Reading an Antibody Interface on an ABM Domain Protein, One Mutation at a Time

The target is an ABM domain-containing protein from the Terrabacteria group, a small protein whose sequence here may be one domain of a longer chain. Everything below, structures and outcomes alike, is computed; nothing has been measured in a laboratory.

Target sequence: MAIAIIADVPGQTKEGYEQTIRLLGDALKEAHGFIMHFSYPVEGGWHVVEVWESSRDAAEWFARHVHPNLPPDIKPERHVQELHTLIRR

Starting antibody Fv, VH then VL: VH: EVQLQQSGAEIVRSGASVKLSCAASGFSSTVKGIHWVKQRPEQGLEWIGWIDIYYGLRAYAPKFQGKATMTADTSSNTAYLQLSRLTSEDTAVYFCNGFDFKEGPATLQYWGQGTTLTVSS VL: DVLMTQTPLSLPVSLGDQASISCRSSQSLSYEDGPGYLEWYLQKPGQSPKLLIYKASNRASGVPDRFSGSGSGTDFTLKISRVEAEDLGVYYCFQSYSDPYTFGGGTKLEIK

The predicted pose of the binder on its target:
């Protein structure tokens, strides 16, 4: 069953987020198990939601591509949310 | 070299809780993960879940939600498996398995020696 | 959950024989035409499991070349070209394609 990654990113800015997406967004579209990514600003940071086929594929992508490109003071707080239902076009 | 050292055997009464540990060393990456696997006597292997030691990201098999709680301590590179409300069904060997996200595919390559848990009535 | 069905449950052999173990999944373990997210493990009595094959066909470091994995989609096979005494034990397939990750029921390779 597909899963969601829910991330709160304290201290992240619009500019920092957009820079990360410019760097990684095209590669993310091609990542094994990737389904969907969306995000929005929140008080004091940024909130990111992703849907993946597998928690291990999401974690591997993050470790290989996102972690090395994060500023040292940005540490996302992530958790896996099991999905009951996924409806997609 | 990668090593996983698991805590010693436990004999615990039914209804109690227990916390098993898996100390990791020799990984080349800060970001590393630990799977937990259960094997009941004369039975096959069951995946409990996995946890990222650095970020704390964790996933559980549905069968173990509410039974198992995985935590980690980044400073000691140690993962923990807590089992609650123990019954005879929890009597098993519990293995930890580690993977390094930077080095090849994230497989169950590095295994701890296992911890035998016996739940007495 | 992805159901992993191994056959046979027990495989008696003589040393030097070929052995073949099958693993079938209830759904595809591949993204499009990519490799299957299937692993093979050997557990000897009283020991921890040891990785043999990952992504269906890749031998792990230190695994002898008499072990080979093949298959894709839902059907996977582990072959041992010439069984040695050290190969005896229980073989498990494992899928890491979709949560929750699941093991097959095991195949015991034992002397005839």

Residues are numbered sequentially along each chain shown. The site centers on a target helix running from Ser55 to His67, flanked by strand residues such as Arg78 and Val80 and by loops holding Met1, His32 and Lys75. In the starting model, VH covers the helix and the strand edge, while VL reaches the helix's first turn and Met1. Each variant is built on the parent, meaning the best design so far.

1. Q: What happens with VH p.Phe101Leu + VL p.Asp99Val, one mutation in CDR-H3 and one in CDR-L3? A: Predicted affinity decreases sharply, and the parent stays. VH Phe101 packs on the target's Ala59, Glu60 and Ala63. VL Asp99 hydrogen-bonds with Met1 and Ser55 and packs on Ile3. The variant has no reliable predicted pose, so its new contacts cannot be read. One likely factor is that valine's side chain cannot hydrogen-bond to Ser55 as aspartate's does, though the mutations are not separated.

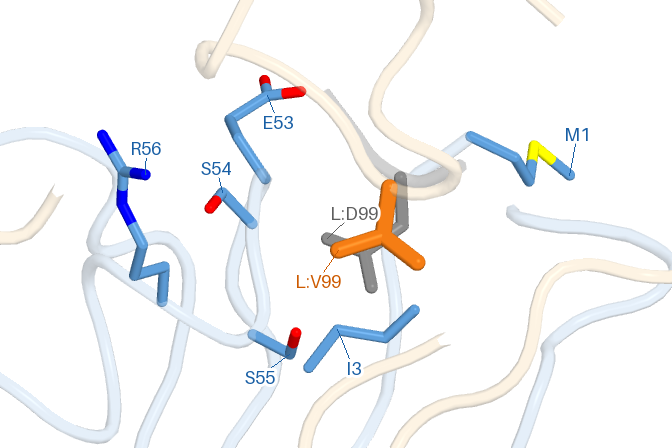
VL p.Asp99Val laid onto the earlier pose near target Met1, Ile3, Ser55 and Arg56, with the old side chain gray, the new one orange and the target's residues blue. Dashes in these pictures mark polar contacts in a single prediction; the text goes by what most predictions agree on, which may be fewer bonds.

2. Q: Can aliphatic side chains serve in VH p.Tyr55Ile + VL p.Ser98Val, in CDR-H2 and CDR-L3? A: This variant is expected to be a much weaker binder, so neither mutation is kept. VH Tyr55 packs on the target's Phe62, His67 and Lys75 and hydrogen-bonds to His67; the VL Ser98 side chain bonds to the backbone of Met1. No dependable placement emerges for the variant. Both replacements lack polar side-chain groups, which probably costs those hydrogen bonds.

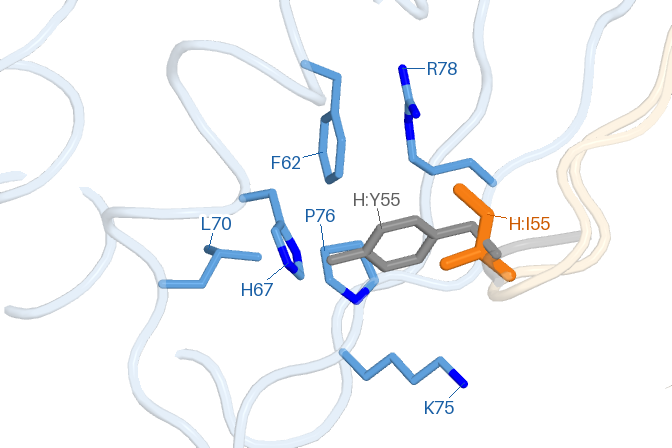
VH p.Tyr55Ile laid onto the earlier pose, beside target Phe62, His67 and Lys75.

3. Q: How does the interface take VH p.Leu57Ile + VL p.Tyr101Lys, the first in CDR-H2 and the second in CDR-L3? A: Poorly, by a wide margin: predicted affinity drops, and the parent is unchanged. VH Leu57 packs on the target's Ile5, Arg78, His79 and Val80. VL Tyr101 packs on Ser54 and Arg56 and hydrogen-bonds to Ser55 and to the backbone of Arg56. The model finds no convincing pose to compare. Lysine beside Arg56 sets two positive charges close together, a plausible source of trouble; leucine to isoleucine is a much milder change.

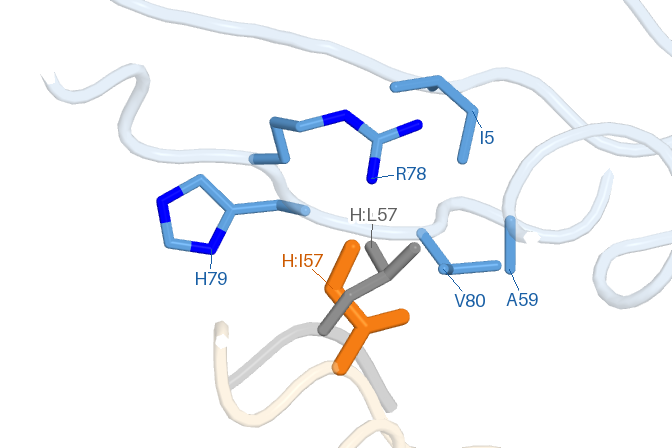
VH p.Leu57Ile near target Ile5, Arg78, His79 and Val80.

4. Q: What if VH p.Trp50Val + VH p.Phe99Pro replaces two aromatic rings, in CDR-H2 and CDR-H3? A: The variant is expected to be far weaker as a binder, and the parent remains. VH Trp50 packs on the target's Ser55 and Ala59 and hydrogen-bonds to Ser55. VH Phe99 has no steady target contact, so any effect there would be indirect. With no trustworthy pose, the shares cannot be divided, but valine is smaller than tryptophan and cannot supply the side-chain hydrogen bond.

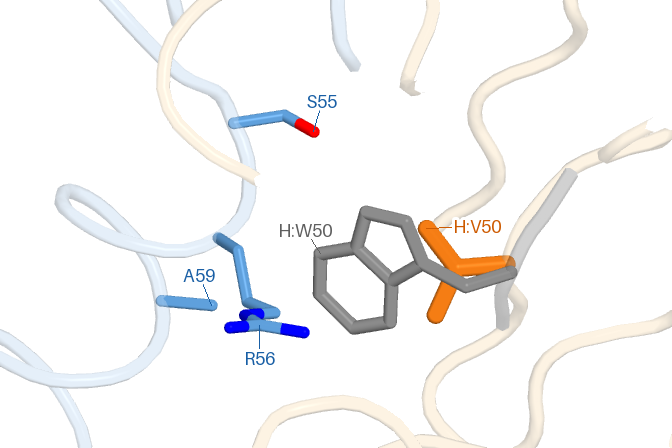
VH p.Trp50Val laid onto the earlier pose, near target Ser55, Arg56 and Ala59.

5. Q: Does VL tolerate p.Tyr37Arg + p.Asp99Ala, in CDR-L1 and CDR-L3? A: Predicted affinity falls steeply, so both mutations are dropped. VL Tyr37 only grazes the target's His32 and Asp57, whereas VL Asp99 holds Met1 and Ser55 through hydrogen bonds. Once more the variant's pose is too uncertain to interpret. Alanine removes the carboxylate, which probably matters, but the arginine may contribute too.

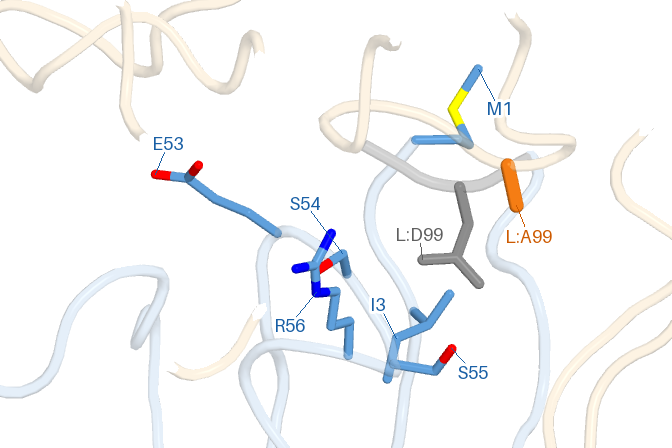
VL p.Asp99Ala near target Met1, Ile3, Ser55 and Arg56.

6. Q: Can histidine stand in for tyrosine twice, in VH p.Tyr55His + VL p.Tyr31His, at CDR-H2 and CDR-L1? A: Predicted affinity is essentially level, and the parent is retained. VH His55 still packs on the target's Phe62 and His67 and adds Ala63, but loses Lys75 and the hydrogen bond to His67. VL Tyr31 packs on His32, Gly33, Glu53 and Asp57 and hydrogen-bonds to Asp57; VL His31 keeps only His32. New packing elsewhere, including VH Trp50 on Arg56, may offset these losses.

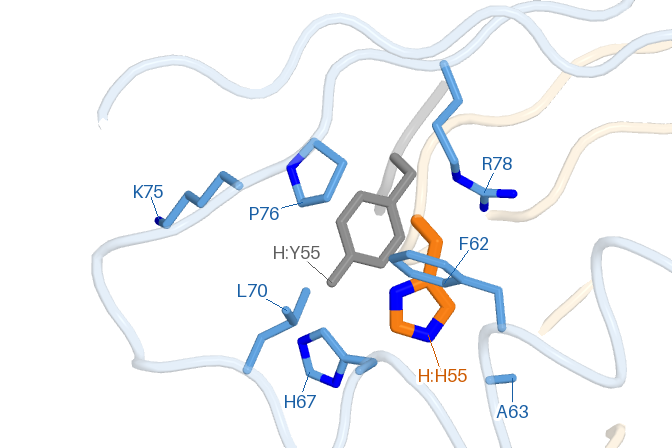
VH p.Tyr55His near target Phe62, Ala63, His67 and Lys75.

7. Q: What follows from VH p.Tyr54Trp + VH p.Leu57Lys, both in CDR-H2? A: A large decrease in predicted affinity, with nothing carried forward. VH Tyr54 packs on the target's His67, and VH Leu57 lies against Ile5, Arg78, His79 and Val80. The variant yields no pose worth reading. Lysine's positive charge is a likely liability beside Arg78, although the larger ring at position 54 is not tested alone.

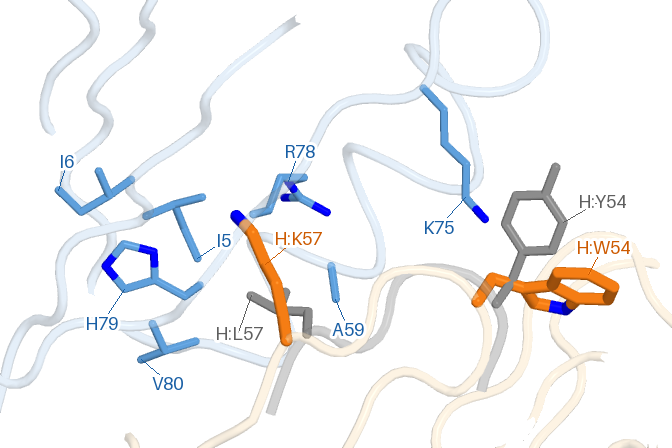
VH p.Leu57Lys and p.Tyr54Trp laid onto the earlier pose, near target Lys75, Arg78 and Val80.

8. Q: Is an aromatic ring enough in VH p.Tyr55Trp + VL p.Tyr31Phe, in CDR-H2 and CDR-L1? A: The variant is expected to bind much more weakly, and the parent stands. Both tyrosines pair ring packing with a hydrogen bond, VH Tyr55 to the target's His67 and VL Tyr31 to Asp57. The new arrangement cannot be placed with confidence. Tryptophan is bulkier than tyrosine and phenylalanine lacks the hydroxyl; either could hurt.

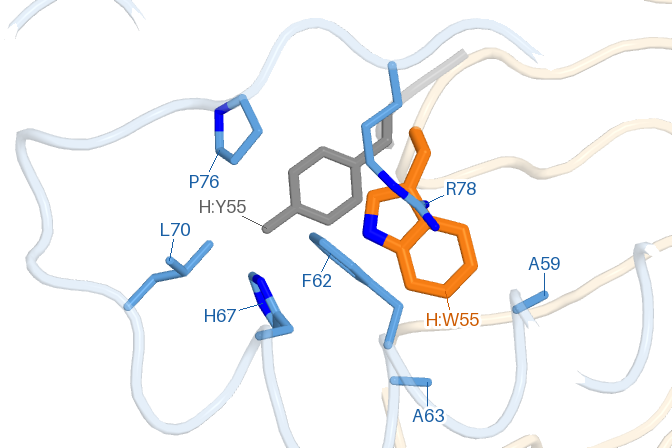
VH p.Tyr55Trp near target Phe62, Ala63, His67 and Leu70.

9. Q: What is the effect of neutralizing two VL acids with p.Glu39Gln + p.Asp99Asn, in CDR-L1 and CDR-L3? A: Predicted affinity goes down severely, so the parent keeps both acids. VL Glu39 makes only slight contact with the target's Arg56, while VL Asp99 carries the hydrogen bonds to Met1 and Ser55. No pose for the variant can be relied on. Asparagine is close to aspartate in size and can still hydrogen-bond, so lost negative charge is a reasonable suspect, at one position or both.

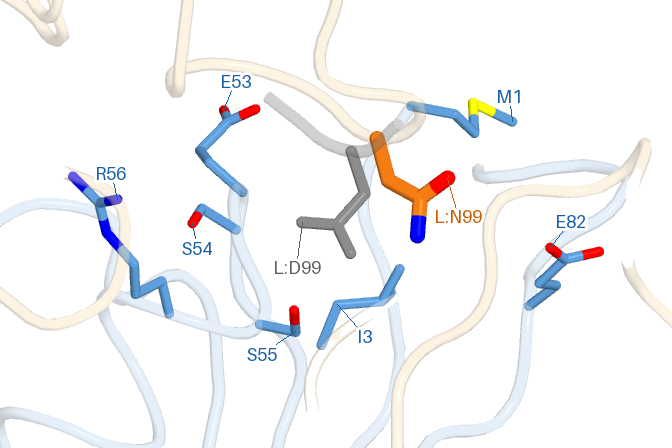
VL p.Asp99Asn laid onto the earlier pose, near target Met1, Ile3, Ser55 and Arg56.

10. Q: What do VH p.Leu57Val + VH p.Gly104Glu do, one trimming a CDR-H2 side chain and the other adding an acid to CDR-H3? A: Predicted affinity increases; both mutations are carried forward in a new parent. VH Val57 packs only on the target's Arg78, less than the leucine covered. VH Gly104 merely brushed Glu60 and Arg64, whereas VH Glu104 forms a salt bridge with Arg64. VH Lys102 also gains packing on Ala63. The opposite-charge pairing is the likeliest benefit, though the pair is never split.

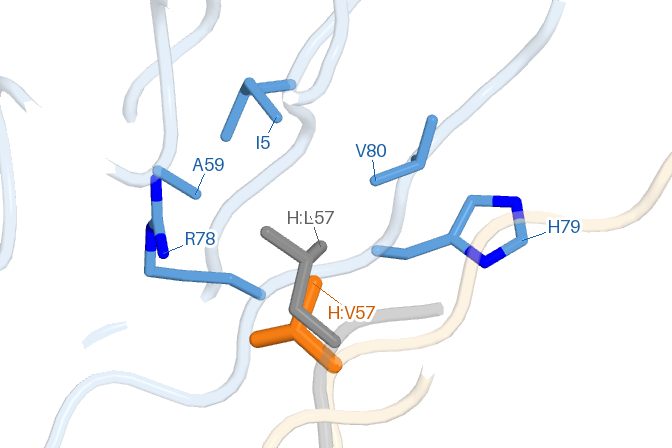
VH p.Leu57Val near target Ala59, Arg78, His79 and Val80.

11. Q: Can a flexible side chain replace the ring in VH p.Tyr55Met + VH p.Glu103Gln, in CDR-H2 and CDR-H3? A: The variant is expected to be a weaker binder, and the parent is kept. VH Tyr55 held the target's Phe62, His67 and Lys75; VH Met55 has no steady contact. VH Gln103 loses a backbone hydrogen bond to Arg64, although VH Phe101 gains one there. Methionine lacks both the ring and the hydroxyl, which may explain part of the loss.

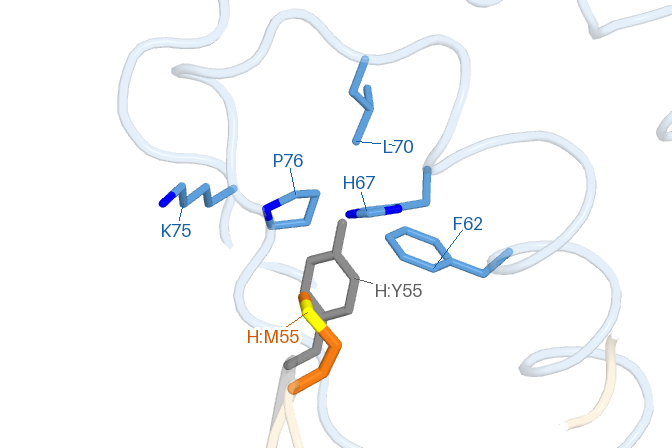
VH p.Tyr55Met near target Phe62, His67, Leu70 and Lys75.

12. Q: How do VL p.Ser98Thr + VL p.Asp99Phe fare, side by side in CDR-L3? A: Predicted affinity decreases greatly, leaving the parent as it was. VL Ser98 hydrogen-bonds to the backbone of the target's Met1, and VL Asp99 bonds with Met1 and Ser55 while packing on Ile3. The variant's position is left unresolved. Threonine keeps a hydroxyl, but phenylalanine is large and has no polar side-chain group, so the second change looks the more disruptive.

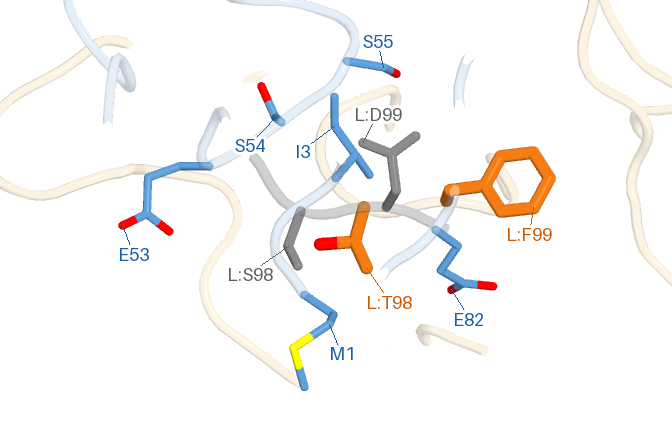
VL p.Asp99Phe and p.Ser98Thr near target Met1, Ile3 and Ser55.

13. Q: Does keeping the charge but lengthening the side chain work, in VH p.Phe101Met + VL p.Asp99Glu, at CDR-H3 and CDR-L3? A: The variant is expected to be a weaker binder, so the parent holds. VL Glu99 keeps its hydrogen bonds to the target's Ser55 but loses those with Met1 and the packing on Ile3. VH Met101 trades Ala59 and Glu60 for Ala63. Glutamate's extra length may suit this spot less well, but the methionine could share the cost.

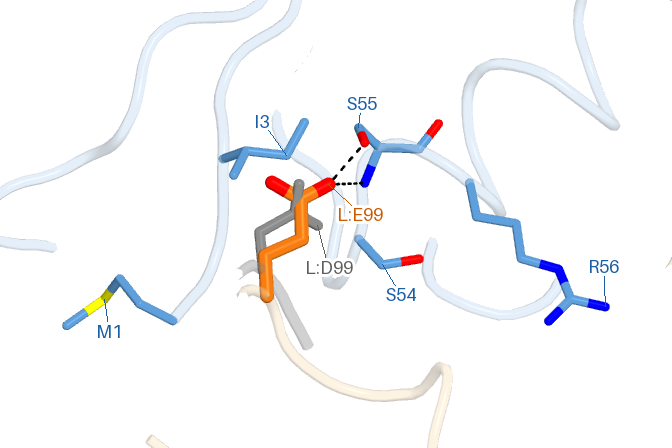
VL p.Asp99Glu near target Met1, Ile3, Ser55 and Arg56.

14. Q: What comes of VL p.Ser96Asp + VL p.Tyr101Phe, which adds an acid and removes a hydroxyl in CDR-L3? A: Predicted affinity increases again, and both mutations join the parent. VL Ser96 had a hydrogen bond to the target's Arg56; VL Asp96 packs on it and forms a salt bridge. VL Phe101 loses the tyrosine's hydrogen bonds to Ser55 and the Arg56 backbone but still packs on Arg56. VH Phe101 now packs there too. The new charge pair probably outweighs the lost bonds.

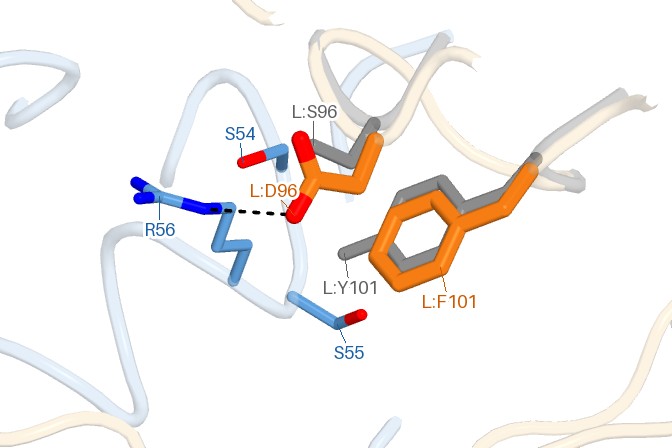
VL p.Tyr101Phe and p.Ser96Asp near target Ser54, Ser55 and Arg56.

15. Q: What if VL position 96 goes back to serine while CDR-H1 gains a ring, as VH p.Val31His + VL p.Asp96Ser? A: Predicted affinity decreases, and the parent keeps its aspartate. VH His31 gains packing on the target's Ala63 and His67, where VH Val31 had no steady contact. VL Ser96 has only a hydrogen bond and packing at Arg56, without the salt bridge. Losing that charge pair is the probable cause, since the listed change at position 31 is a gain.

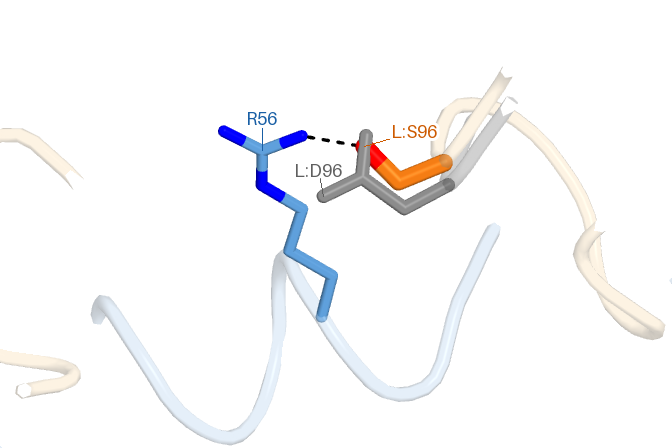
VL p.Asp96Ser near target Arg56.

16. Q: Does a larger ring in CDR-H1 help, in VH p.Val31Tyr + VH p.Ile53Pro, the second in CDR-H2? A: Predicted affinity is about the same, so the parent is not replaced. VH Tyr31 packs on the target's Ala63 and His67, and VH Tyr55 gains contacts with Leu70, Pro76 and Arg78. Against that, VH Phe101 loses Arg56 and Glu60, and VH Lys102 loses Ala63. Position 53 touches nothing steadily before or after. The gains and losses may simply cancel.

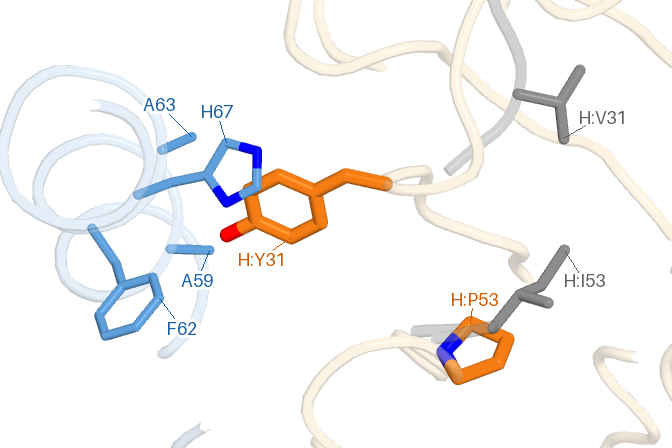
VH p.Val31Tyr and p.Ile53Pro, with the old binder laid onto the new pose, near target Ala59, Phe62, Ala63 and His67.

17. Q: Are close relatives good enough in VH p.Tyr54Leu + VL p.Asp96Glu, in CDR-H2 and CDR-L3? A: The variant is expected to be a weaker binder, and the parent is unchanged. VL Glu96 keeps both the packing and the salt bridge with the target's Arg56. VH Tyr54 had packed on Lys75 and made a backbone hydrogen bond to it; VH Leu54 only skims Lys75 and His67. The visible loss is therefore at position 54, though a subtler cost from glutamate cannot be excluded.

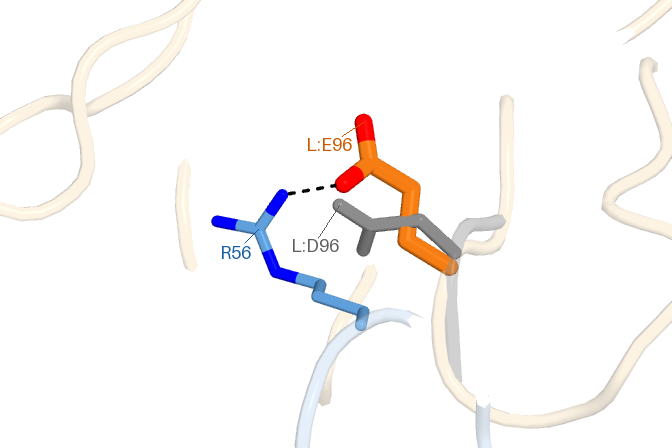
VL p.Asp96Glu near target Arg56.

The overall best is the parent from variant 14, carrying VH p.Leu57Val + VH p.Gly104Glu + VL p.Ser96Asp + VL p.Tyr101Phe. It is predicted to be a far stronger binder than the start, with moderate confidence in its modelled interface.

Final design, VH then VL: VH: EVQLQQSGAEIVRSGASVKLSCAASGFSSTVKGIHWVKQRPEQGLEWIGWIDIYYGVRAYAPKFQGKATMTADTSSNTAYLQLSRLTSEDTAVYFCNGFDFKEEPATLQYWGQGTTLTVSS VL: DVLMTQTPLSLPVSLGDQASISCRSSQSLSYEDGPGYLEWYLQKPGQSPKLLIYKASNRASGVPDRFSGSGSGTDFTLKISRVEAEDLGVYYCFQDYSDPFTFGGGTKLEIK

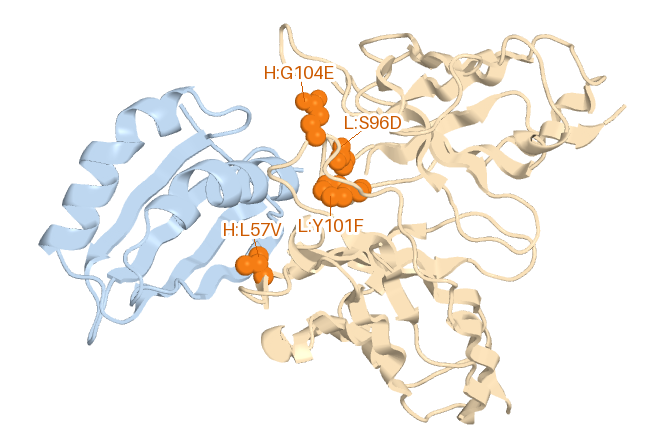
The whole final complex, target pale blue and binder pale orange, with the side chains that differ from the start as orange spheres.

What does this target want from a binder? The predictions favor acids facing its helix arginines: VH Glu104 toward Arg64 and VL Asp96 toward Arg56. The second has the firmer support, because returning to serine coincides with a loss, although another mutation came along each time.

At VL position 99 they favor aspartate. Valine, alanine, asparagine, phenylalanine and glutamate all do worse, always with a partner mutation, which suggests that charge and short length both count.

In CDR-H2, tyrosine at VH position 55 looks well suited to Phe62, His67 and Lys75. Histidine is tolerated in its pairing, while isoleucine, methionine and tryptophan appear in weaker variants. Tyrosine is also favored at VH position 54, and VH Trp50 and VH Phe101 are best left aromatic on the evidence so far. At VH position 57, valine belongs to an improved variant, while isoleucine and lysine belong to much weaker ones; the contacts do not explain why isoleucine differs so much from valine.

At VL position 101, phenylalanine is acceptable alongside VL Asp96, so the tyrosine's hydroxyl seems dispensable there. The predictions advise against adding positive charge near Arg56 or Arg78, and against giving up the polar contacts to Met1 and Ser55. Extra packing from VH position 31 brings no clear predicted gain.